# Side-chain substitutions in a minibinder against a Bacteroidales HNH protein

Target, an HNH domain-containing protein from Bacteroidales: MIDKDRVYTKKVYKIPKTSKKQGVKNRKIAKIKVFLNPVCACKNCNNASVDPAHLLPRSTFPEYYVEEWNLVGMCRFCHNKYDNDLEFRQKQTHLIEIVKAHDELAANRYFRL

Starting minibinder, 71 residues: PIISEAEYERMSARFDELQAQLDRNYAESKRRGVKDYGNSTAEDRALNRELIELALIKHAYLQEQRALAAQ

The site on the target comprised a largely hydrophobic stretch from Val34 to Val39, a loop from Asn46 to Ser49 leading into Val50 on a strand, and a helix bearing Arg76, Phe77 and Asn80. The binder's first helix faced Val50 and Arg76, its connecting loop lay near Phe77, and its second helix ran from the Asn46 loop to the hydrophobic stretch.

All structures and binding changes here were computed predictions, not experimental observations. Each mutant of the binder was compared with the reference, meaning the best design up to that point.

## 1. Binder positions 37 and 52

This mutant had valine in place of Tyr37 and glutamate in place of Ile52. The loop tyrosine had rested against the target's Asn47, Cys75 and Phe77, and the second-helix isoleucine against Val39, Asn47 and Ala48. It was predicted to bind far worse, and no reliable pose emerged. Burying a charge and removing a ring could both have been costly.

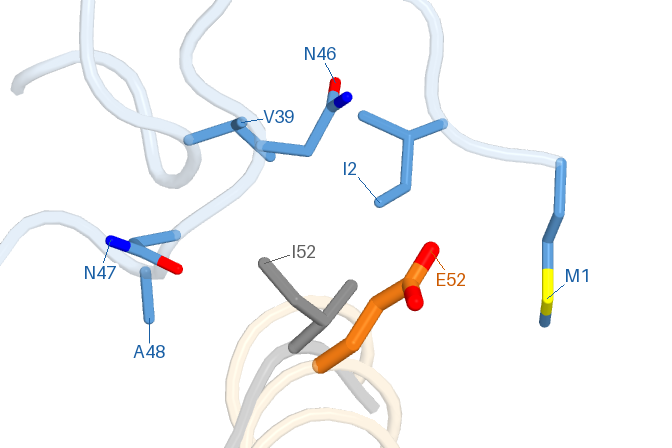
Glutamate (orange) in place of Ile52 (gray), overlaid on the earlier pose, with target Met1, Ile2, Val39, Asn46, Asn47 and Ala48 in blue. In every panel, a dashed line is a polar contact in that particular model; some don't hold up in repeat predictions, and the text doesn't count them.

## 2. Binder position 15

Glutamine went in place of Phe15, a first-helix residue that lay against the target's Ala48 and Val50. The substitution was expected to hurt. Glutamine made no lasting contact, probably because a flexible amide covers these small nonpolar side chains poorly.

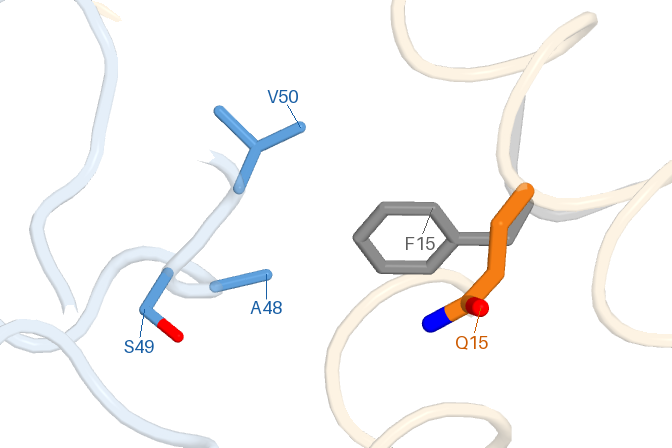
Glutamine in place of Phe15, beside target Ala48, Ser49 and Val50.

## 3. Binder positions 19 and 63

Isoleucine in place of Gln19 came with methionine in place of Gln63. Gln19, on the first helix, had met the target's Val50, while Gln63, on the second, only grazed Phe35. The mutant was superior by the score and became the reference.

Ile19 stayed on Val50 and Met63 settled against Phe35, although the binder's Phe15, Tyr26 and Tyr37 lost contact with Val50, Phe77 and Asn47, respectively. Methionine's pliable, sulfur-bearing chain suits aromatic rings and may have contributed, but neither substitution was tested alone.

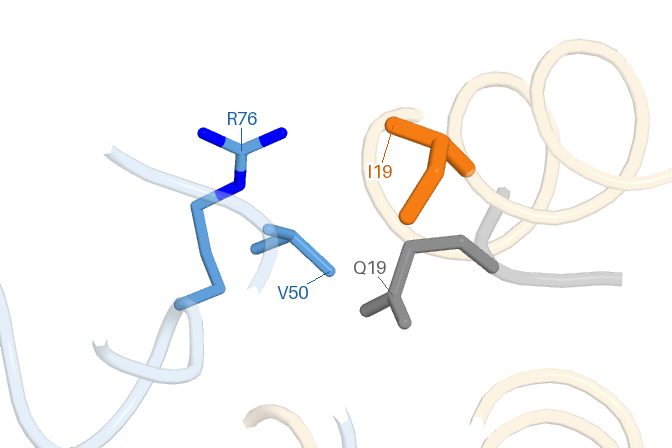
Isoleucine in place of Gln19, with target Val50 and Arg76.

## 4. Binder positions 39 and 66

Next came phenylalanine in place of Asn39, a loop residue brushing the target's Asn47, and tryptophan in place of Arg66, which leaned on Phe35 from late in the second helix. The pair was expected to hurt greatly. The complex could not be modelled with confidence, so crowding by either ring remained only a guess.

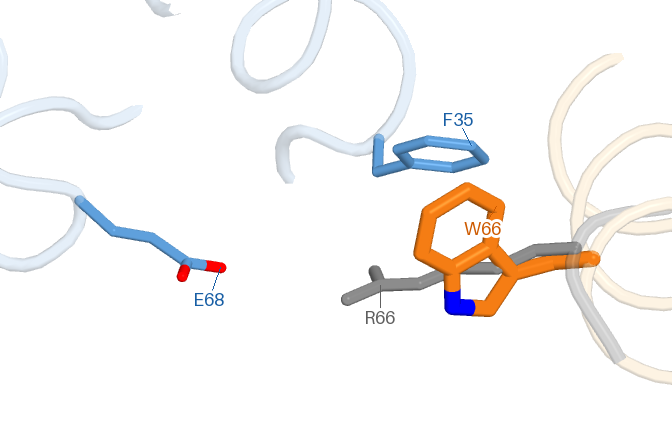
Tryptophan in place of Arg66, overlaid on the earlier pose, with target Phe35 and Glu68.

## 5. Binder position 52

Leucine was put in place of Ile52, which sat against the target's Val39 and Ala48. This mutant was predicted to bind better and was carried forward as the reference.

Leu52 itself only skimmed the target's Pro38, Val39, Asn46 and Ala48. Elsewhere, the binder's Phe15 regained Val50, and its Tyr26 and Tyr37 closed on Phe77. Leucine branches farther from the backbone and favors helices more than isoleucine does, so it may have let the whole binder seat better.

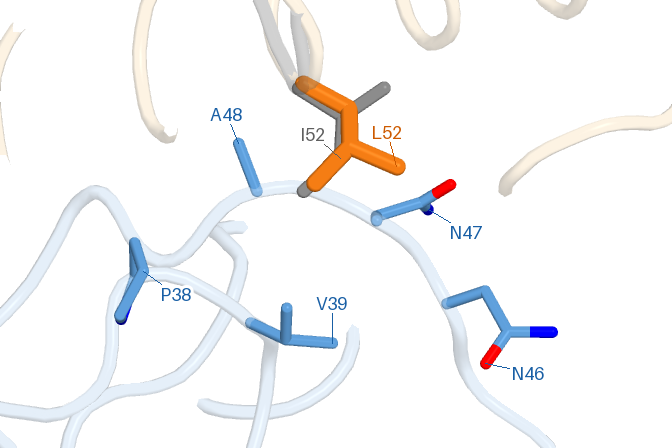
Leucine in place of Ile52, among target Pro38, Val39, Asn46, Asn47 and Ala48.

## 6. Binder position 23

Here tryptophan stood in place of Asp23, the first-helix residue that formed a salt bridge with the target's Arg76. By the score, the mutant was far inferior. The indole lay against Arg76, and the binder's Asn39 lost a hydrogen bond to the target's Asn47. Contact with the arginine apparently could not make up for pairing with its charge.

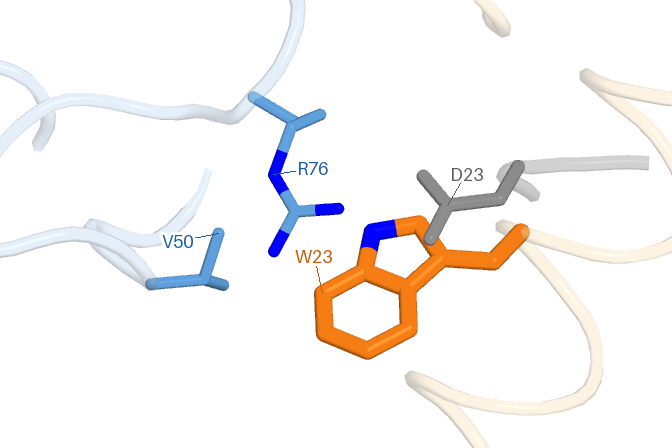
Tryptophan in place of Asp23, near target Val50 and Arg76.

## 7. Binder positions 48 and 56

The second helix received serine in place of Asn48 and tyrosine in place of Leu56, residues that had contacted the target's Asn47 and Pro38, respectively. The result was predicted to bind much worse.

Ser48 had no stable partner, Tyr56 covered Pro38 and Val39, and the pose moved. The binder's Tyr37, Leu51 and Ala55 found new contacts, but its Asn39 lost the hydrogen bond, and its Leu62 and Arg66 left the target's Val34 and Phe35. The larger ring may have pried the helix end away, though serine could share the blame.

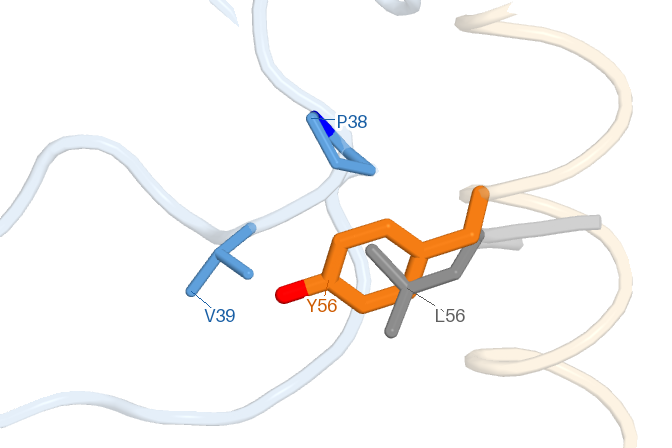
Tyrosine in place of Leu56, with target Pro38 and Val39.

## 8. Binder position 37

The loop took proline in place of Tyr37, whose ring rested on the target's Phe77. This mutant was inferior by the score. Proline hardly reached Phe77, and the nearby binder residue Asn39 lost its hydrogen bond to the target's Asn47. Lost aromatic packing or a constrained backbone could have been responsible.

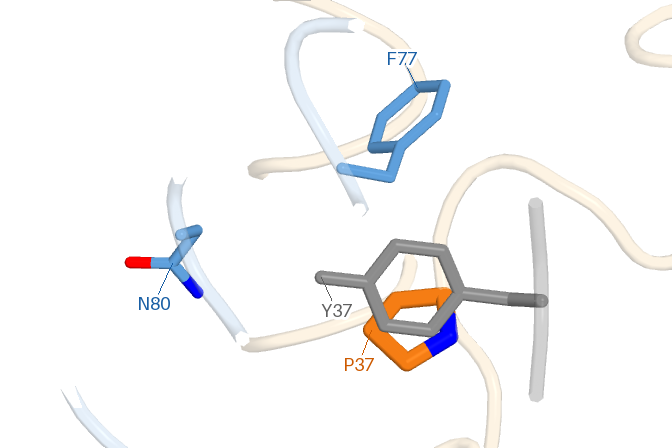
Proline in place of Tyr37, beside target Phe77 and Asn80.

## 9. Binder position 37

Valine in place of Tyr37, the partner of the target's Phe77, was now tried alone. It was expected to hurt. As with proline, contact with Phe77 became marginal and the binder's Asn39 lost its hydrogen bond. The matching pattern pointed to the missing tyrosine more than to proline's unusual backbone.

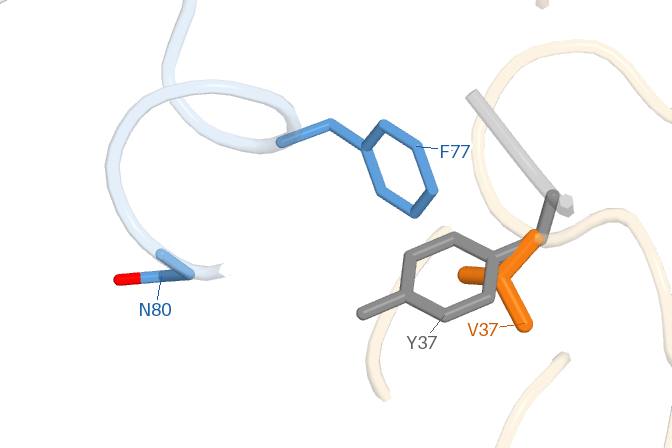
Valine in place of Tyr37, beside target Phe77 and Asn80.

## 10. Binder position 51

This mutant carried tyrosine in place of Leu51, a second-helix residue just within reach of the target's Ala48. It was predicted to bind far worse and yielded no trustworthy pose. One possible reason was that the space beside the target's loop could not hold a large, rigid ring.

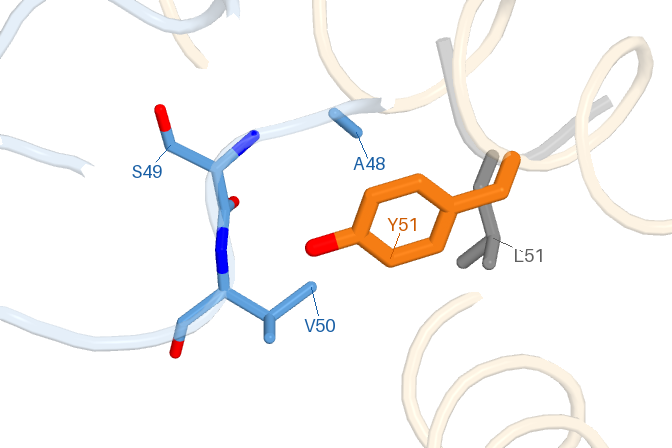
Tyrosine in place of Leu51, overlaid on the earlier pose, with target Ala48, Ser49 and Val50.

## 11. Binder positions 15 and 37

Tyrosine in place of Phe15 was combined with histidine in place of Tyr37. The original rings had covered the target's Val50 and Phe77, respectively. The combination proved far inferior by the score.

Tyr15 exchanged its packing for a hydrogen bond to the backbone of the target's Ser49, and His37 merely brushed Phe77. The new bond seemingly did not repay the lost nonpolar contact, though each substitution's share was unresolved.

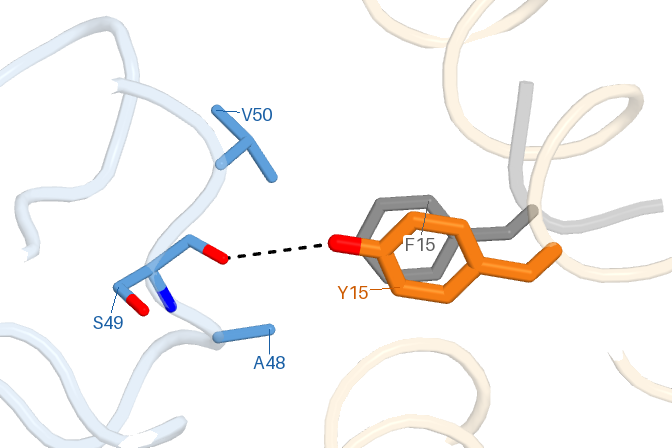
Tyrosine in place of Phe15, near target Ala48, Ser49 and Val50.

## 12. Binder positions 19 and 51

Glutamine went in place of both Ile19, which lay on the target's Val50, and Leu51, which grazed Ala48. Together the substitutions were expected to help, and this mutant became the reference.

The restored Gln19 reached both Val50 and Arg76, and Gln51 fitted against Ala48, while the binder's Tyr26 eased off the target's Phe77. Glutamine can pack with its methylenes while keeping its amide in water, which may suit partly exposed positions. The gain could not be assigned to either one.

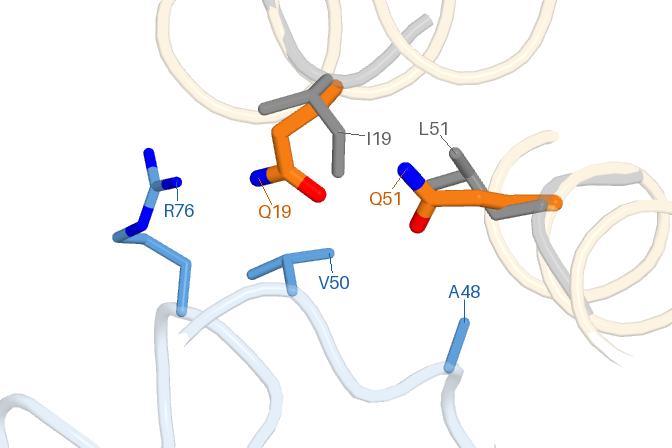
Glutamine in place of both Ile19 and Leu51, with target Ala48, Val50 and Arg76.

## 13. Binder positions 38 and 52

Leucine in place of Gly38 accompanied aspartate in place of Leu52. The loop glycine had lightly touched the target's Asn47 and Phe77, and Leu52 had skimmed Pro38, Val39 and Asn46 through Ala48. The mutant was predicted to bind far worse, with no dependable pose. As in mutant 1, an acid near Val39 was a plausible cause, but losing glycine's flexibility might also have distorted the loop.

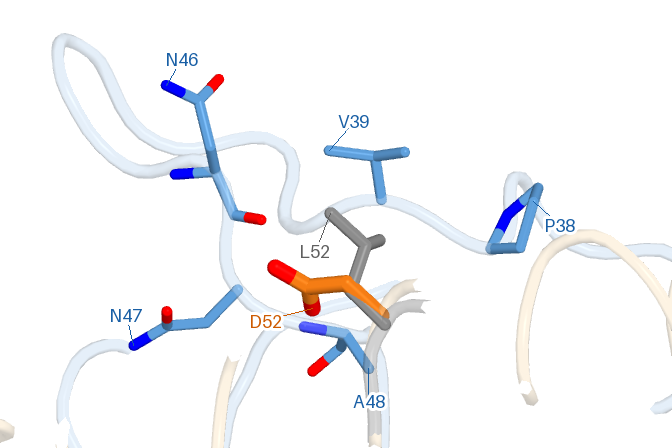
Aspartate in place of Leu52, overlaid on the earlier pose, with target Pro38, Val39, Asn46, Asn47 and Ala48.

## 14. Binder positions 23 and 48

The substitutions were phenylalanine in place of Asp23, the charge partner of the target's Arg76, and leucine in place of Asn48, which met Asn47. They were expected to hurt severely.

Phe23 found no steady partner, and Leu48 met the target's Asn37 in a displaced pose. The binder's Gln19 and Tyr37 also came off Arg76 and Phe77. The two polar residues may have helped hold the binder in register.

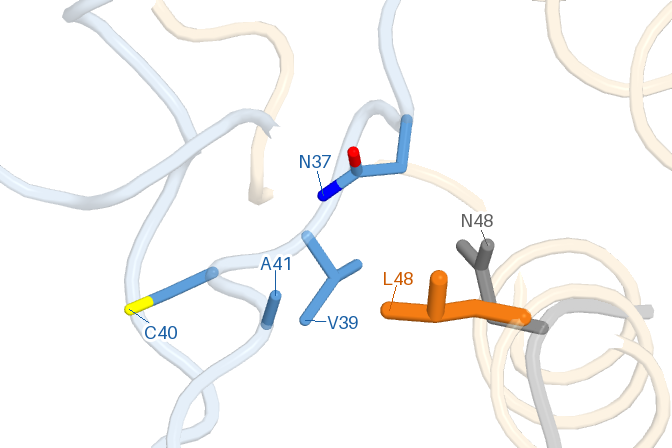
Leucine in place of Asn48, with the old binder overlaid on the new pose, near target Asn37, Val39, Cys40 and Ala41.

## 15. Binder position 26

Asparagine was put in place of Tyr26, a first-helix residue by then only glancing off the target's Asn47 and Phe77. The mutant was predicted to bind about as well as the reference, which was retained. Asn26 made no persistent contact, suggesting that the ring had contributed little in this background.

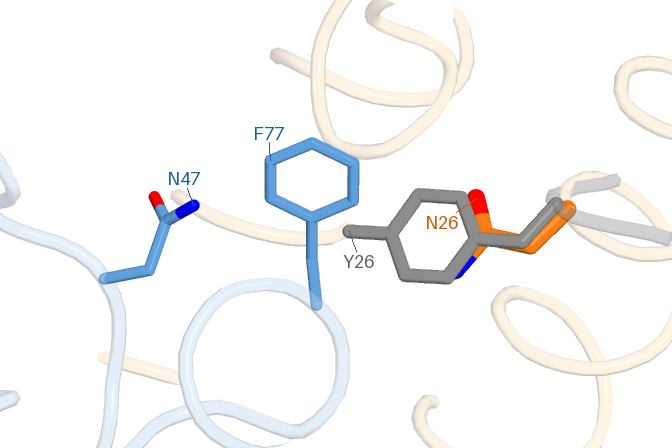
Asparagine in place of Tyr26, near target Asn47 and Phe77.

## 16. Binder positions 48 and 59

Serine in place of Asn48 was paired with valine in place of His59. These second-helix residues had rested on the target's Asn47 and Pro38, respectively. By the score, the pair was far inferior.

Ser48 scarcely reached Asn47, while Val59 contacted the target's Phe35, Leu36 and Pro38. The binder's Met63 and Arg66 picked up Leu36, and its Tyr26 displaced Tyr37 as the partner of Phe77, but Leu62 lost Val34 and Met63 lost Phe35. The rearranged packing was presumably a poorer fit.

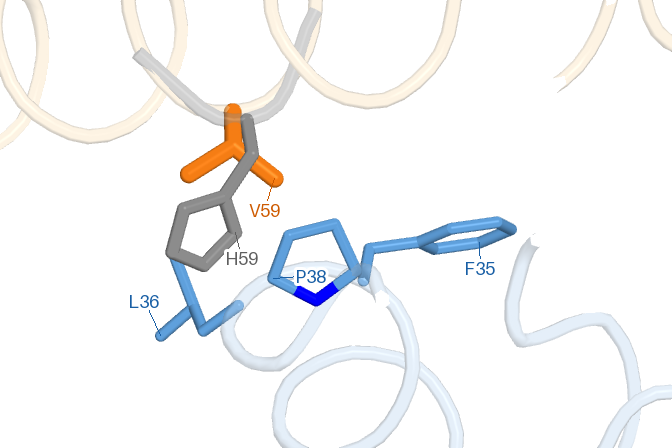
Valine in place of His59, with target Phe35, Leu36 and Pro38.

## 17. Binder positions 23 and 59

This mutant had proline in place of Asp23, which bridged to the target's Arg76, and isoleucine in place of His59, which lay on Pro38. It was predicted to bind much worse and could not be placed reliably. Proline removed the charge and probably disturbed the first helix, while isoleucine's part remained unknown.

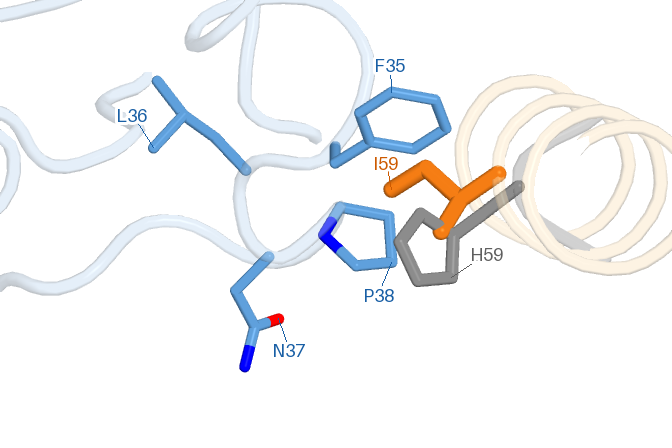
Isoleucine in place of His59, overlaid on the earlier pose, with target Phe35, Leu36, Asn37 and Pro38.

## 18. Binder positions 51 and 63

Isoleucine went in place of Gln51 and glutamine in place of Met63, changing the partners of the target's Ala48 and Phe35. The substitutions were expected to hurt badly.

Both new side chains made only faint contact with those residues. The binder's Phe15 left Ala48 and its Gln19 left Arg76, although Asp23 and Tyr26 gained some packing. This was consistent with useful roles for Gln51 and Met63 but isolated neither.

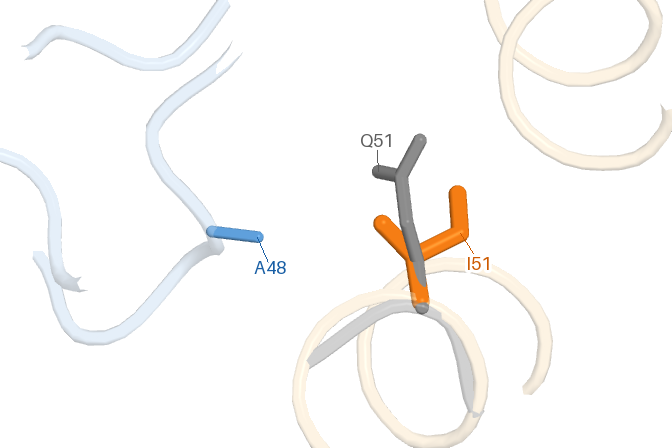
Isoleucine in place of Gln51, with the old binder overlaid on the new pose, beside target Ala48.

## 19. Binder position 59

Valine in place of His59, the residue lying on the target's Pro38, was tested by itself. The mutant was inferior by the score.

Val59 touched Leu36 and Pro38, but the binder's Leu62 lost Val34, Met63 lost Phe35, and Arg66 moved from Phe35 to Leu36. Histidine probably helped keep the helix end aligned. The drop was smaller than in mutant 16, implying that serine at position 48 had carried its own cost there.

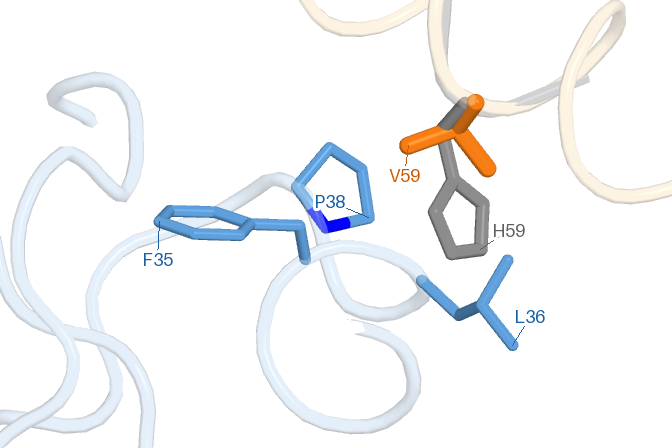
Valine in place of His59, beside target Phe35, Leu36 and Pro38.

## The best design and what the predictions favored

Mutant 12 ranked highest and was predicted to bind far better than the starting design, with a confidently modelled interface. It had glutamine in place of Leu51, leucine in place of Ile52 and methionine in place of Gln63.

Its sequence: PIISEAEYERMSARFDELQAQLDRNYAESKRRGVKDYGNSTAEDRALNREQLELALIKHAYLMEQRALAAQ

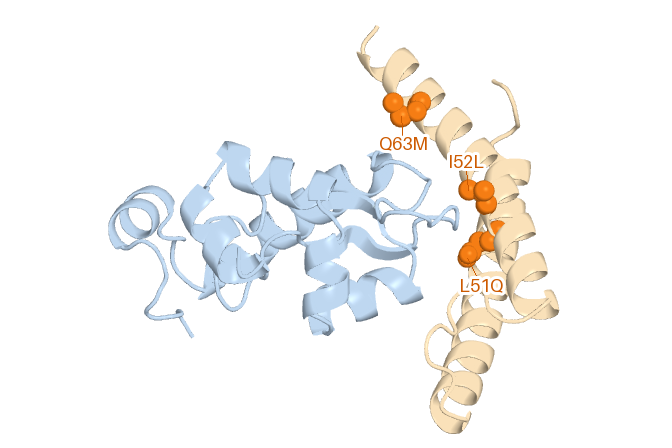
The final complex, with the target pale blue, the binder pale orange and side chains differing from the start as orange spheres.

On the binder's first helix and loop, the predictions favored phenylalanine at 15 over the target's Ala48 and Val50, aspartate at 23 opposite Arg76, and tyrosine at 37 against Phe77. Single substitutions supported all three, whereas the ring at 26 appeared dispensable.

On the second helix, they favored asparagine at 48 beside the target's Asn47, leucine over isoleucine at 52, and histidine over valine at 59 against Pro38. Support for glutamine at 19 and 51, leucine at 56, methionine at 63 and arginine at 66 came only from paired substitutions. The last two, with the binder's Leu62, covered the target's Val34 and Phe35.

The predictions argued against losing the salt bridge, shrinking the rings at 15 or 37, or putting a bulky ring at 51 and, less certainly, an acid at 52. Overall, they favored side chains that kept the binder seated across the whole site, since new contacts often came at the expense of established ones.